A phenylalanine, set in a loop beside a leucine, was the most distinctive residue of the site on this bacterial DUF1858 domain-containing protein. The binder was an antibody Fv.

Target: MQKTESEREEPIHPSMTLLEVVSRYRGSEEVFRRFDEKAGVCLCCKALFDSLETIAVTYHLDLEELLQTLKKWISEKTLWEPDRSA

Starting design: VH: QVQLVQSGAEVKKPGSSVKVSCKASGGTFRKNLYSWVRQAPGQGLEWMGGITPAVGYTNYAQKFQGRVTITADESTSTAYMELSSLRSEDTAVYYCARLSNPSEVERYGGPDDRYIWGQGTTVTVSS VL: QSALTQPASVSASPGQSITISCTGTSSDIGRYNRISWYQQHPGKAPKLLIFDVTKRASGVSHRFSGSKSGNTASLTISGLQAEDEADYYCASLQPDIRLVFGTGTKVTVL

No experiment contributed to this work: all structures and binding effects were computed. Numbering is sequential along each chain. Binder residues carry the prefix HC (heavy chain) or LC (light chain), and unprefixed residues belong to the target. Each mutant was made from, and compared with, the best design so far, called the working design.

In the starting model, residues from both chains surrounded Phe49, while the heavy chain also reached the helix bearing Leu19 to Arg24.

## HC Ser103Glu

HC Ser103Glu made binding less likely, by the model. The CDR-H3 serine had grazed Ser15, Met16, Thr17 and Glu20. The mutant could not be placed reliably, perhaps because the new carboxylate repelled Glu20.

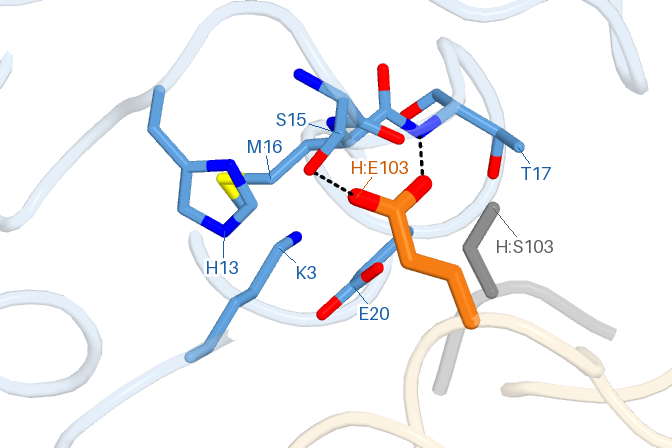
HC Ser103Glu near Ser15, Met16, Thr17 and Glu20, with the old side chain gray, the new one orange and target residues blue. Throughout, dashed lines are the polar contacts of just the one model drawn; some don't hold up in repeat predictions, and the text doesn't count them.

## LC Gln94Asn

With LC Gln94Asn, the antibody was predicted to be less likely to bind. This CDR-L3 glutamine had only brushed Phe49, too little contact to explain why shortening it left no dependable pose.

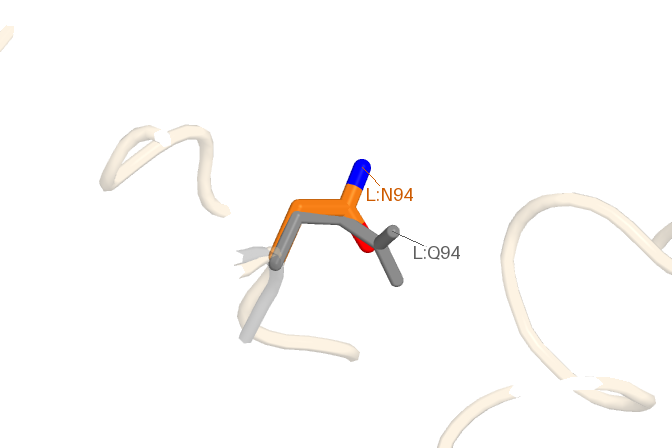
LC Gln94Asn, with no target residue close enough to draw.

## HC Pro102Val

HC Pro102Val left the modelled likelihood of binding about the same. The CDR-H3 proline had rested against Phe49, whereas valine merely skimmed Glu20, and HC Tyr108 lost its hydrogen bond to Arg24. Neither original contact appeared essential.

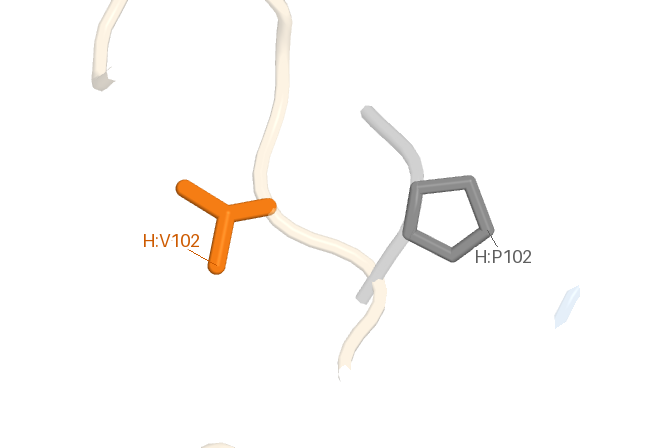
HC Pro102Val, with the old binder overlaid on the new pose and no target residue in range.

## HC Thr52Tyr and HC Tyr108Phe

The mutant combining HC Thr52Tyr and HC Tyr108Phe was less likely to bind, by the model, and its placement was uncertain. A bulky ring may have crowded Leu19, where the CDR-H2 threonine had sat, while phenylalanine lacked the hydroxyl that had bonded to Arg24. The two effects could not be separated.

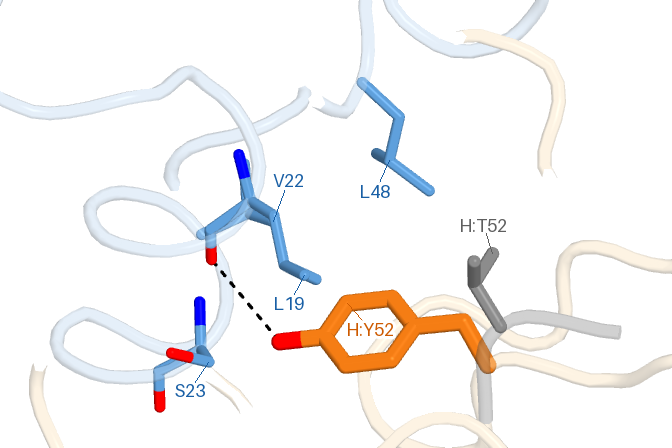
HC Thr52Tyr beside Leu19, Val22, Ser23 and Leu48.

## HC Tyr108Gly and LC Asp96Ser

Together, HC Tyr108Gly and LC Asp96Ser lowered the predicted chance of binding. Glycine removed the side chain bonded to Arg24, and serine replaced a CDR-L3 acid lying against Lys46. No reliable pose emerged, and either substitution could have been responsible.

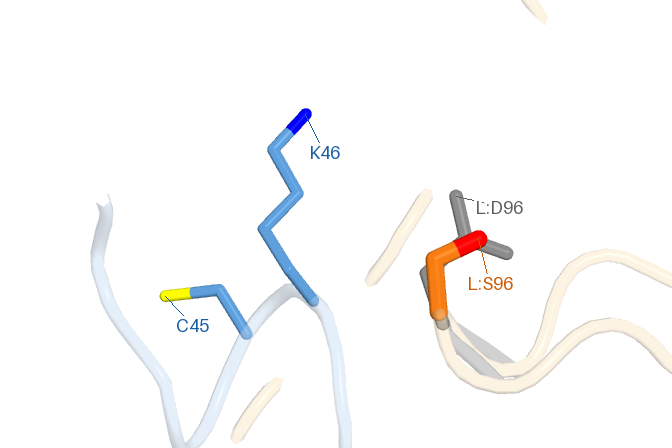
LC Asp96Ser near Cys45 and Lys46.

## HC Tyr108Arg

The model found HC Tyr108Arg about as likely to bind as the working design. Arginine gave up the hydrogen bond to Arg24 without finding a lasting partner, and HC Pro102 left Phe49. Loss of that bond alone therefore seemed a poor explanation for the preceding double mutants.

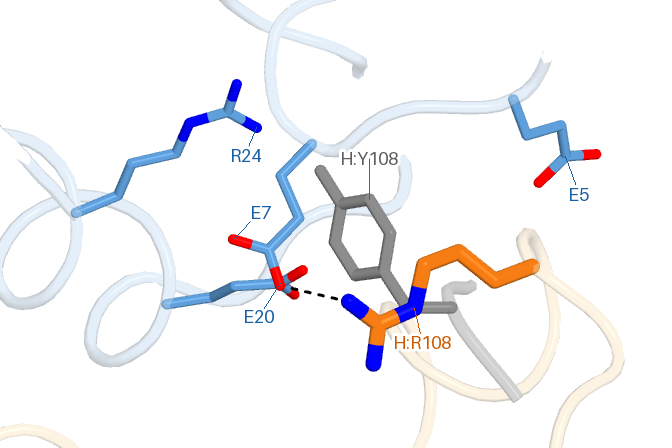
HC Tyr108Arg with Glu5, Glu7, Glu20 and Arg24.

## HC Pro102Arg

HC Pro102Arg was more likely to bind, by the model, and became the working design. Arginine traded the proline's contact with Phe49 for a glancing one with Glu20. HC Asn101 now met Phe49 and HC Ser103 formed a backbone hydrogen bond to Glu20, although HC Tyr108 lost its bond to Arg24. The gain may have come from this resettling of the loop, which valine had not produced.

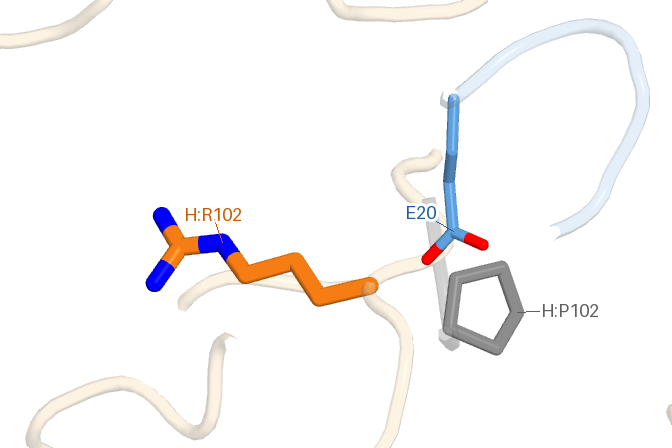
HC Pro102Arg near Glu20, with the old binder overlaid on the new pose.

## HC Asn101Gln and LC Arg34Lys

Binding became less likely in the model when HC Asn101Gln was paired with LC Arg34Lys. Both original residues had lain against Phe49, with the asparagine hydrogen-bonding to Thr17 and the CDR-L1 arginine to the Phe49 backbone. The mutant had no trustworthy pose, suggesting that reach or shape mattered at one position or both.

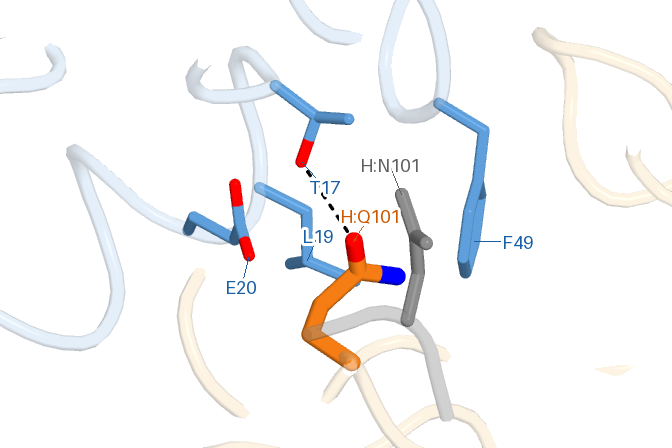
HC Asn101Gln among Thr17, Leu19, Glu20 and Phe49.

## LC Pro95Arg

LC Pro95Arg was far less likely to bind, by the model, and could not be positioned with confidence. The proline had nestled against Ala47 and Asp50, its backbone hydrogen-bonding with that of Leu48 and Phe49. A long, charged side chain probably did not suit so close a fit.

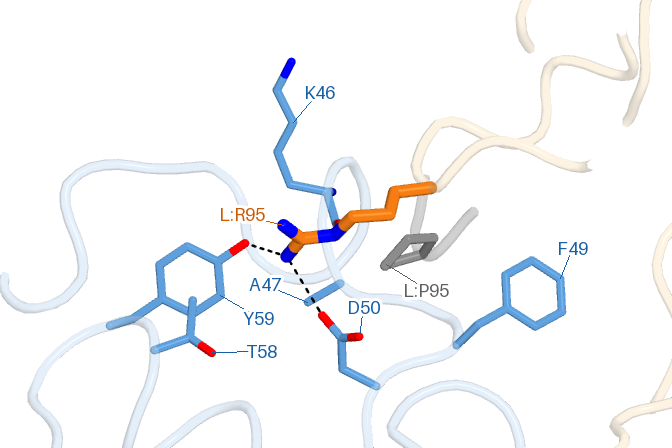
LC Pro95Arg with Lys46, Ala47, Phe49 and Asp50.

## LC Leu93Arg

For LC Leu93Arg, the predicted likelihood of binding fell sharply. The CDR-L3 leucine had offered a nonpolar surface to Phe49. Arginine yielded no credible pose, plausibly because it forced a charge into this hydrophobic contact.

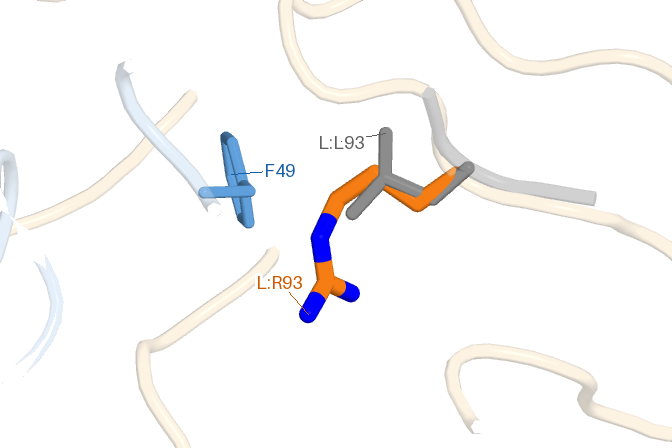
LC Leu93Arg beside Phe49.

## HC Lys31Ala and LC Pro95Val

HC Lys31Ala with LC Pro95Val scarcely altered the modelled chance of binding. Alanine only grazed Leu19 and Ser23, where lysine had leaned on Ser23, and valine replaced the proline's packing and backbone bonds with light contact from Cys45 to Asp50. Also lost were the HC Ser103 bond to Glu20 and the contacts of LC Asp96 with Lys46 and LC Ile97 with Leu48. These losses did not explain the neutral result, and one substitution may have offset the other.

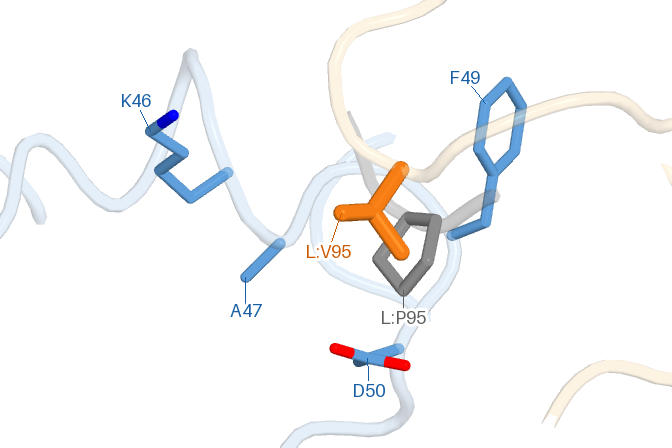
LC Pro95Val with Lys46, Ala47, Phe49 and Asp50.

## HC Arg30Lys

The HC Arg30Lys mutant was much less likely to bind, by the model, and its position was unresolved. The CDR-H1 arginine had hydrogen-bonded to the backbone of Val22 and Ser23 and lain against Arg26 despite their like charges. Since lysine kept the charge, the flat guanidinium group and its spread of donors were probably what mattered.

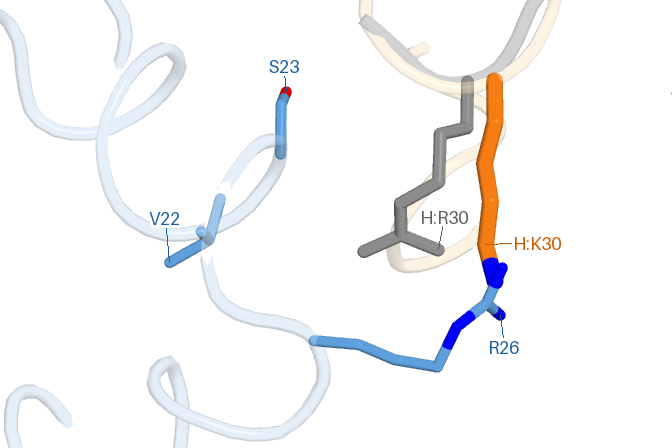
HC Arg30Lys overlaid on the earlier design's pose, near Val22, Ser23 and Arg26.

## LC Ile97Arg

LC Ile97Arg made binding far less likely in the prediction. The CDR-L3 isoleucine had covered Leu48 and Phe49, and no convincing pose survived its replacement. This nonpolar patch presumably accommodated a large charged group poorly.

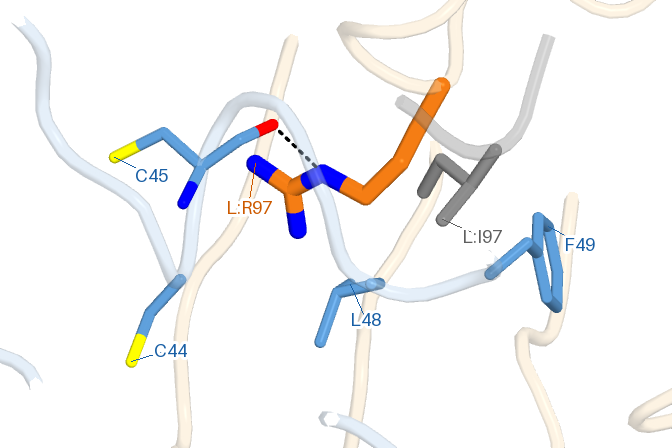
LC Ile97Arg with Cys44, Cys45, Leu48 and Phe49.

## LC Tyr32Gly

By the model, LC Tyr32Gly was more likely to bind, and it was carried forward. The CDR-L1 tyrosine had just reached Asp50, and glycine made no persistent contact, so the contacts left the gain unexplained.

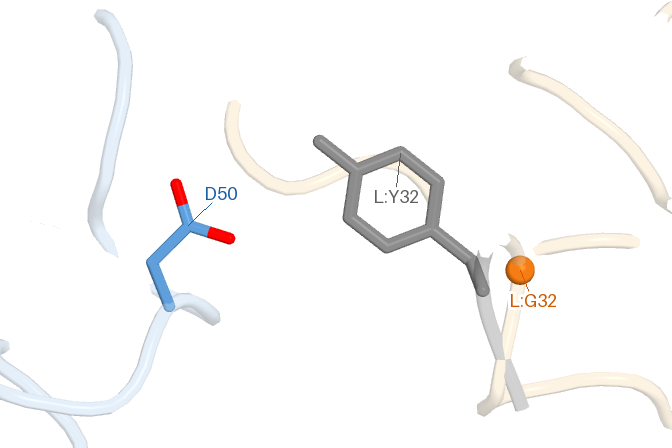
LC Tyr32Gly near Asp50.

## HC Arg102Tyr and HC Val105Ala

Combining HC Arg102Tyr and HC Val105Ala left binding about as likely as before, by the model. The faint contact with Glu20 disappeared, HC position 105 stayed clear of the target, and HC Asn101 no longer rested on Thr17. A positive charge at HC position 102 thus seemed dispensable, at least in this pairing.

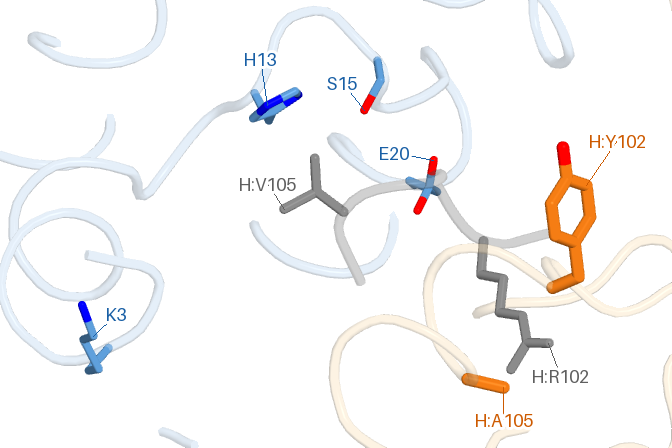
HC Arg102Tyr and HC Val105Ala with Lys3, His13, Ser15 and Glu20.

## HC Lys31Ser and HC Tyr57Val

HC Lys31Ser and HC Tyr57Val jointly raised the predicted likelihood of binding, giving a new working design. Serine only skirted Leu19 and Ser23, while the CDR-H2 valine kept the tyrosine's contact with Leu48 but not with Cys45. HC Thr52 gained contact with Leu48, and HC Asn101 left Phe49. Smaller side chains may have let CDR-H2 settle around Leu48, but neither substitution was tested alone.

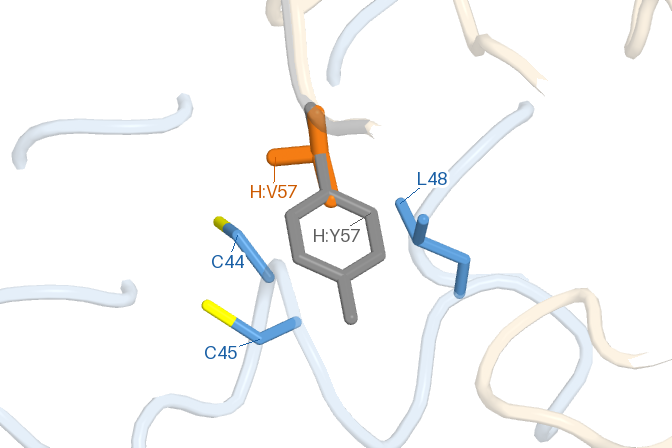
HC Tyr57Val with Cys44, Cys45 and Leu48.

## LC Gly32Tyr

The reversion LC Gly32Tyr was neither clearly more nor less likely to bind in the model, and glycine was retained. Tyrosine regained its marginal contact with Asp50. The earlier benefit of glycine may therefore have depended on the surrounding sequence, or may not have been robust.

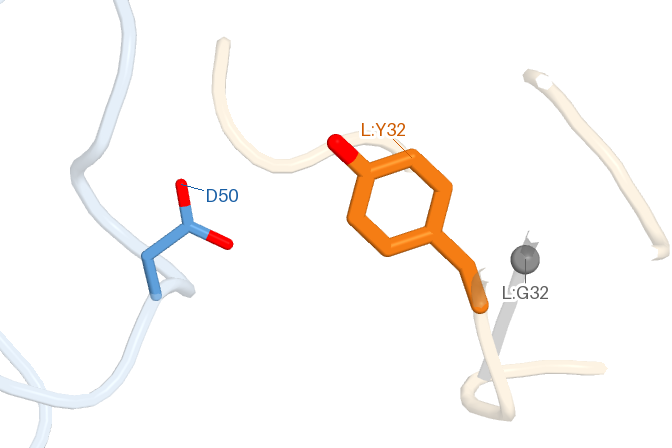
LC Gly32Tyr near Asp50.

## LC Pro95Asn

LC Pro95Asn was less likely to bind, by the model. Asparagine hydrogen-bonded to Asp50, and HC Arg107 to Ser15, but the proline's packing and backbone bonds vanished, and both HC Val57 and LC Ile97 withdrew from Leu48. The new polar bonds apparently did not make up for the looser fit.

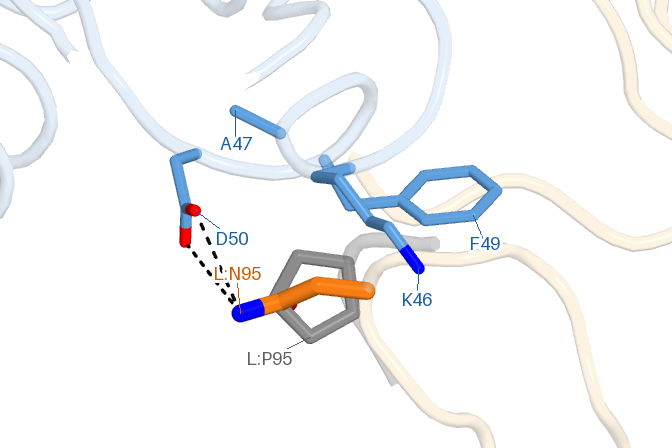
LC Pro95Asn with Lys46, Ala47, Phe49 and Asp50.

## The final design and the site

The best design carried HC Lys31Ser, HC Tyr57Val, HC Pro102Arg and LC Tyr32Gly. By the model, it was far more likely to bind than the starting design, although its interface was predicted with only moderate confidence.

Final design: VH: QVQLVQSGAEVKKPGSSVKVSCKASGGTFRSNLYSWVRQAPGQGLEWMGGITPAVGVTNYAQKFQGRVTITADESTSTAYMELSSLRSEDTAVYYCARLSNRSEVERYGGPDDRYIWGQGTTVTVSS VL: QSALTQPASVSASPGQSITISCTGTSSDIGRGNRISWYQQHPGKAPKLLIFDVTKRASGVSHRFSGSKSGNTASLTISGLQAEDEADYYCASLQPDIRLVFGTGTKVTVL

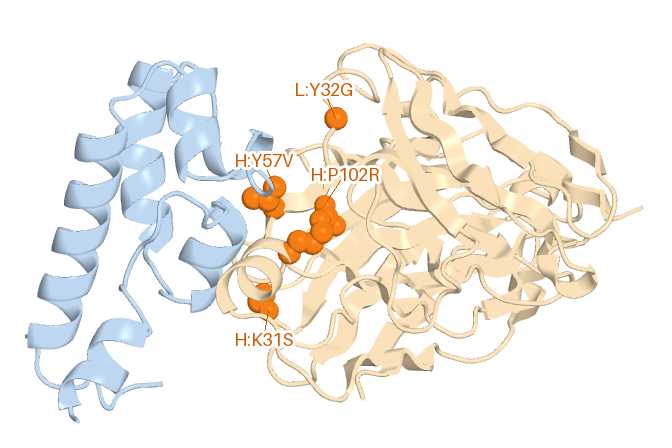
The final complex, with the target pale blue, the binder pale orange and side chains differing from the start shown as orange spheres.

The predictions favored a nonpolar enclosure for Leu48 and Phe49. LC Leu93 and LC Ile97 supplied it, joined by HC Leu33 and LC Arg34 at Phe49 and by the compact HC Thr52 and HC Val57 at Leu48. Proline suited LC position 95, whose backbone paired with the target loop, although valine was tolerated in a double mutant.

Along the helix, the predictions favored arginine at HC position 30 for bonding to the Val22 and Ser23 backbone. Acidic residues complemented the target's arginines, with HC Glu74 forming a salt bridge to Arg26 and HC Glu104 to Arg24, though neither was varied. HC positions 102 and 108 and LC position 32 allowed more latitude.

The substitutions to avoid, by the model, were above all arginine at LC positions 93, 95 or 97 and lysine at HC position 30. Smaller penalties followed an acid at HC position 103, near Glu20, and asparagine at LC positions 94 or 95.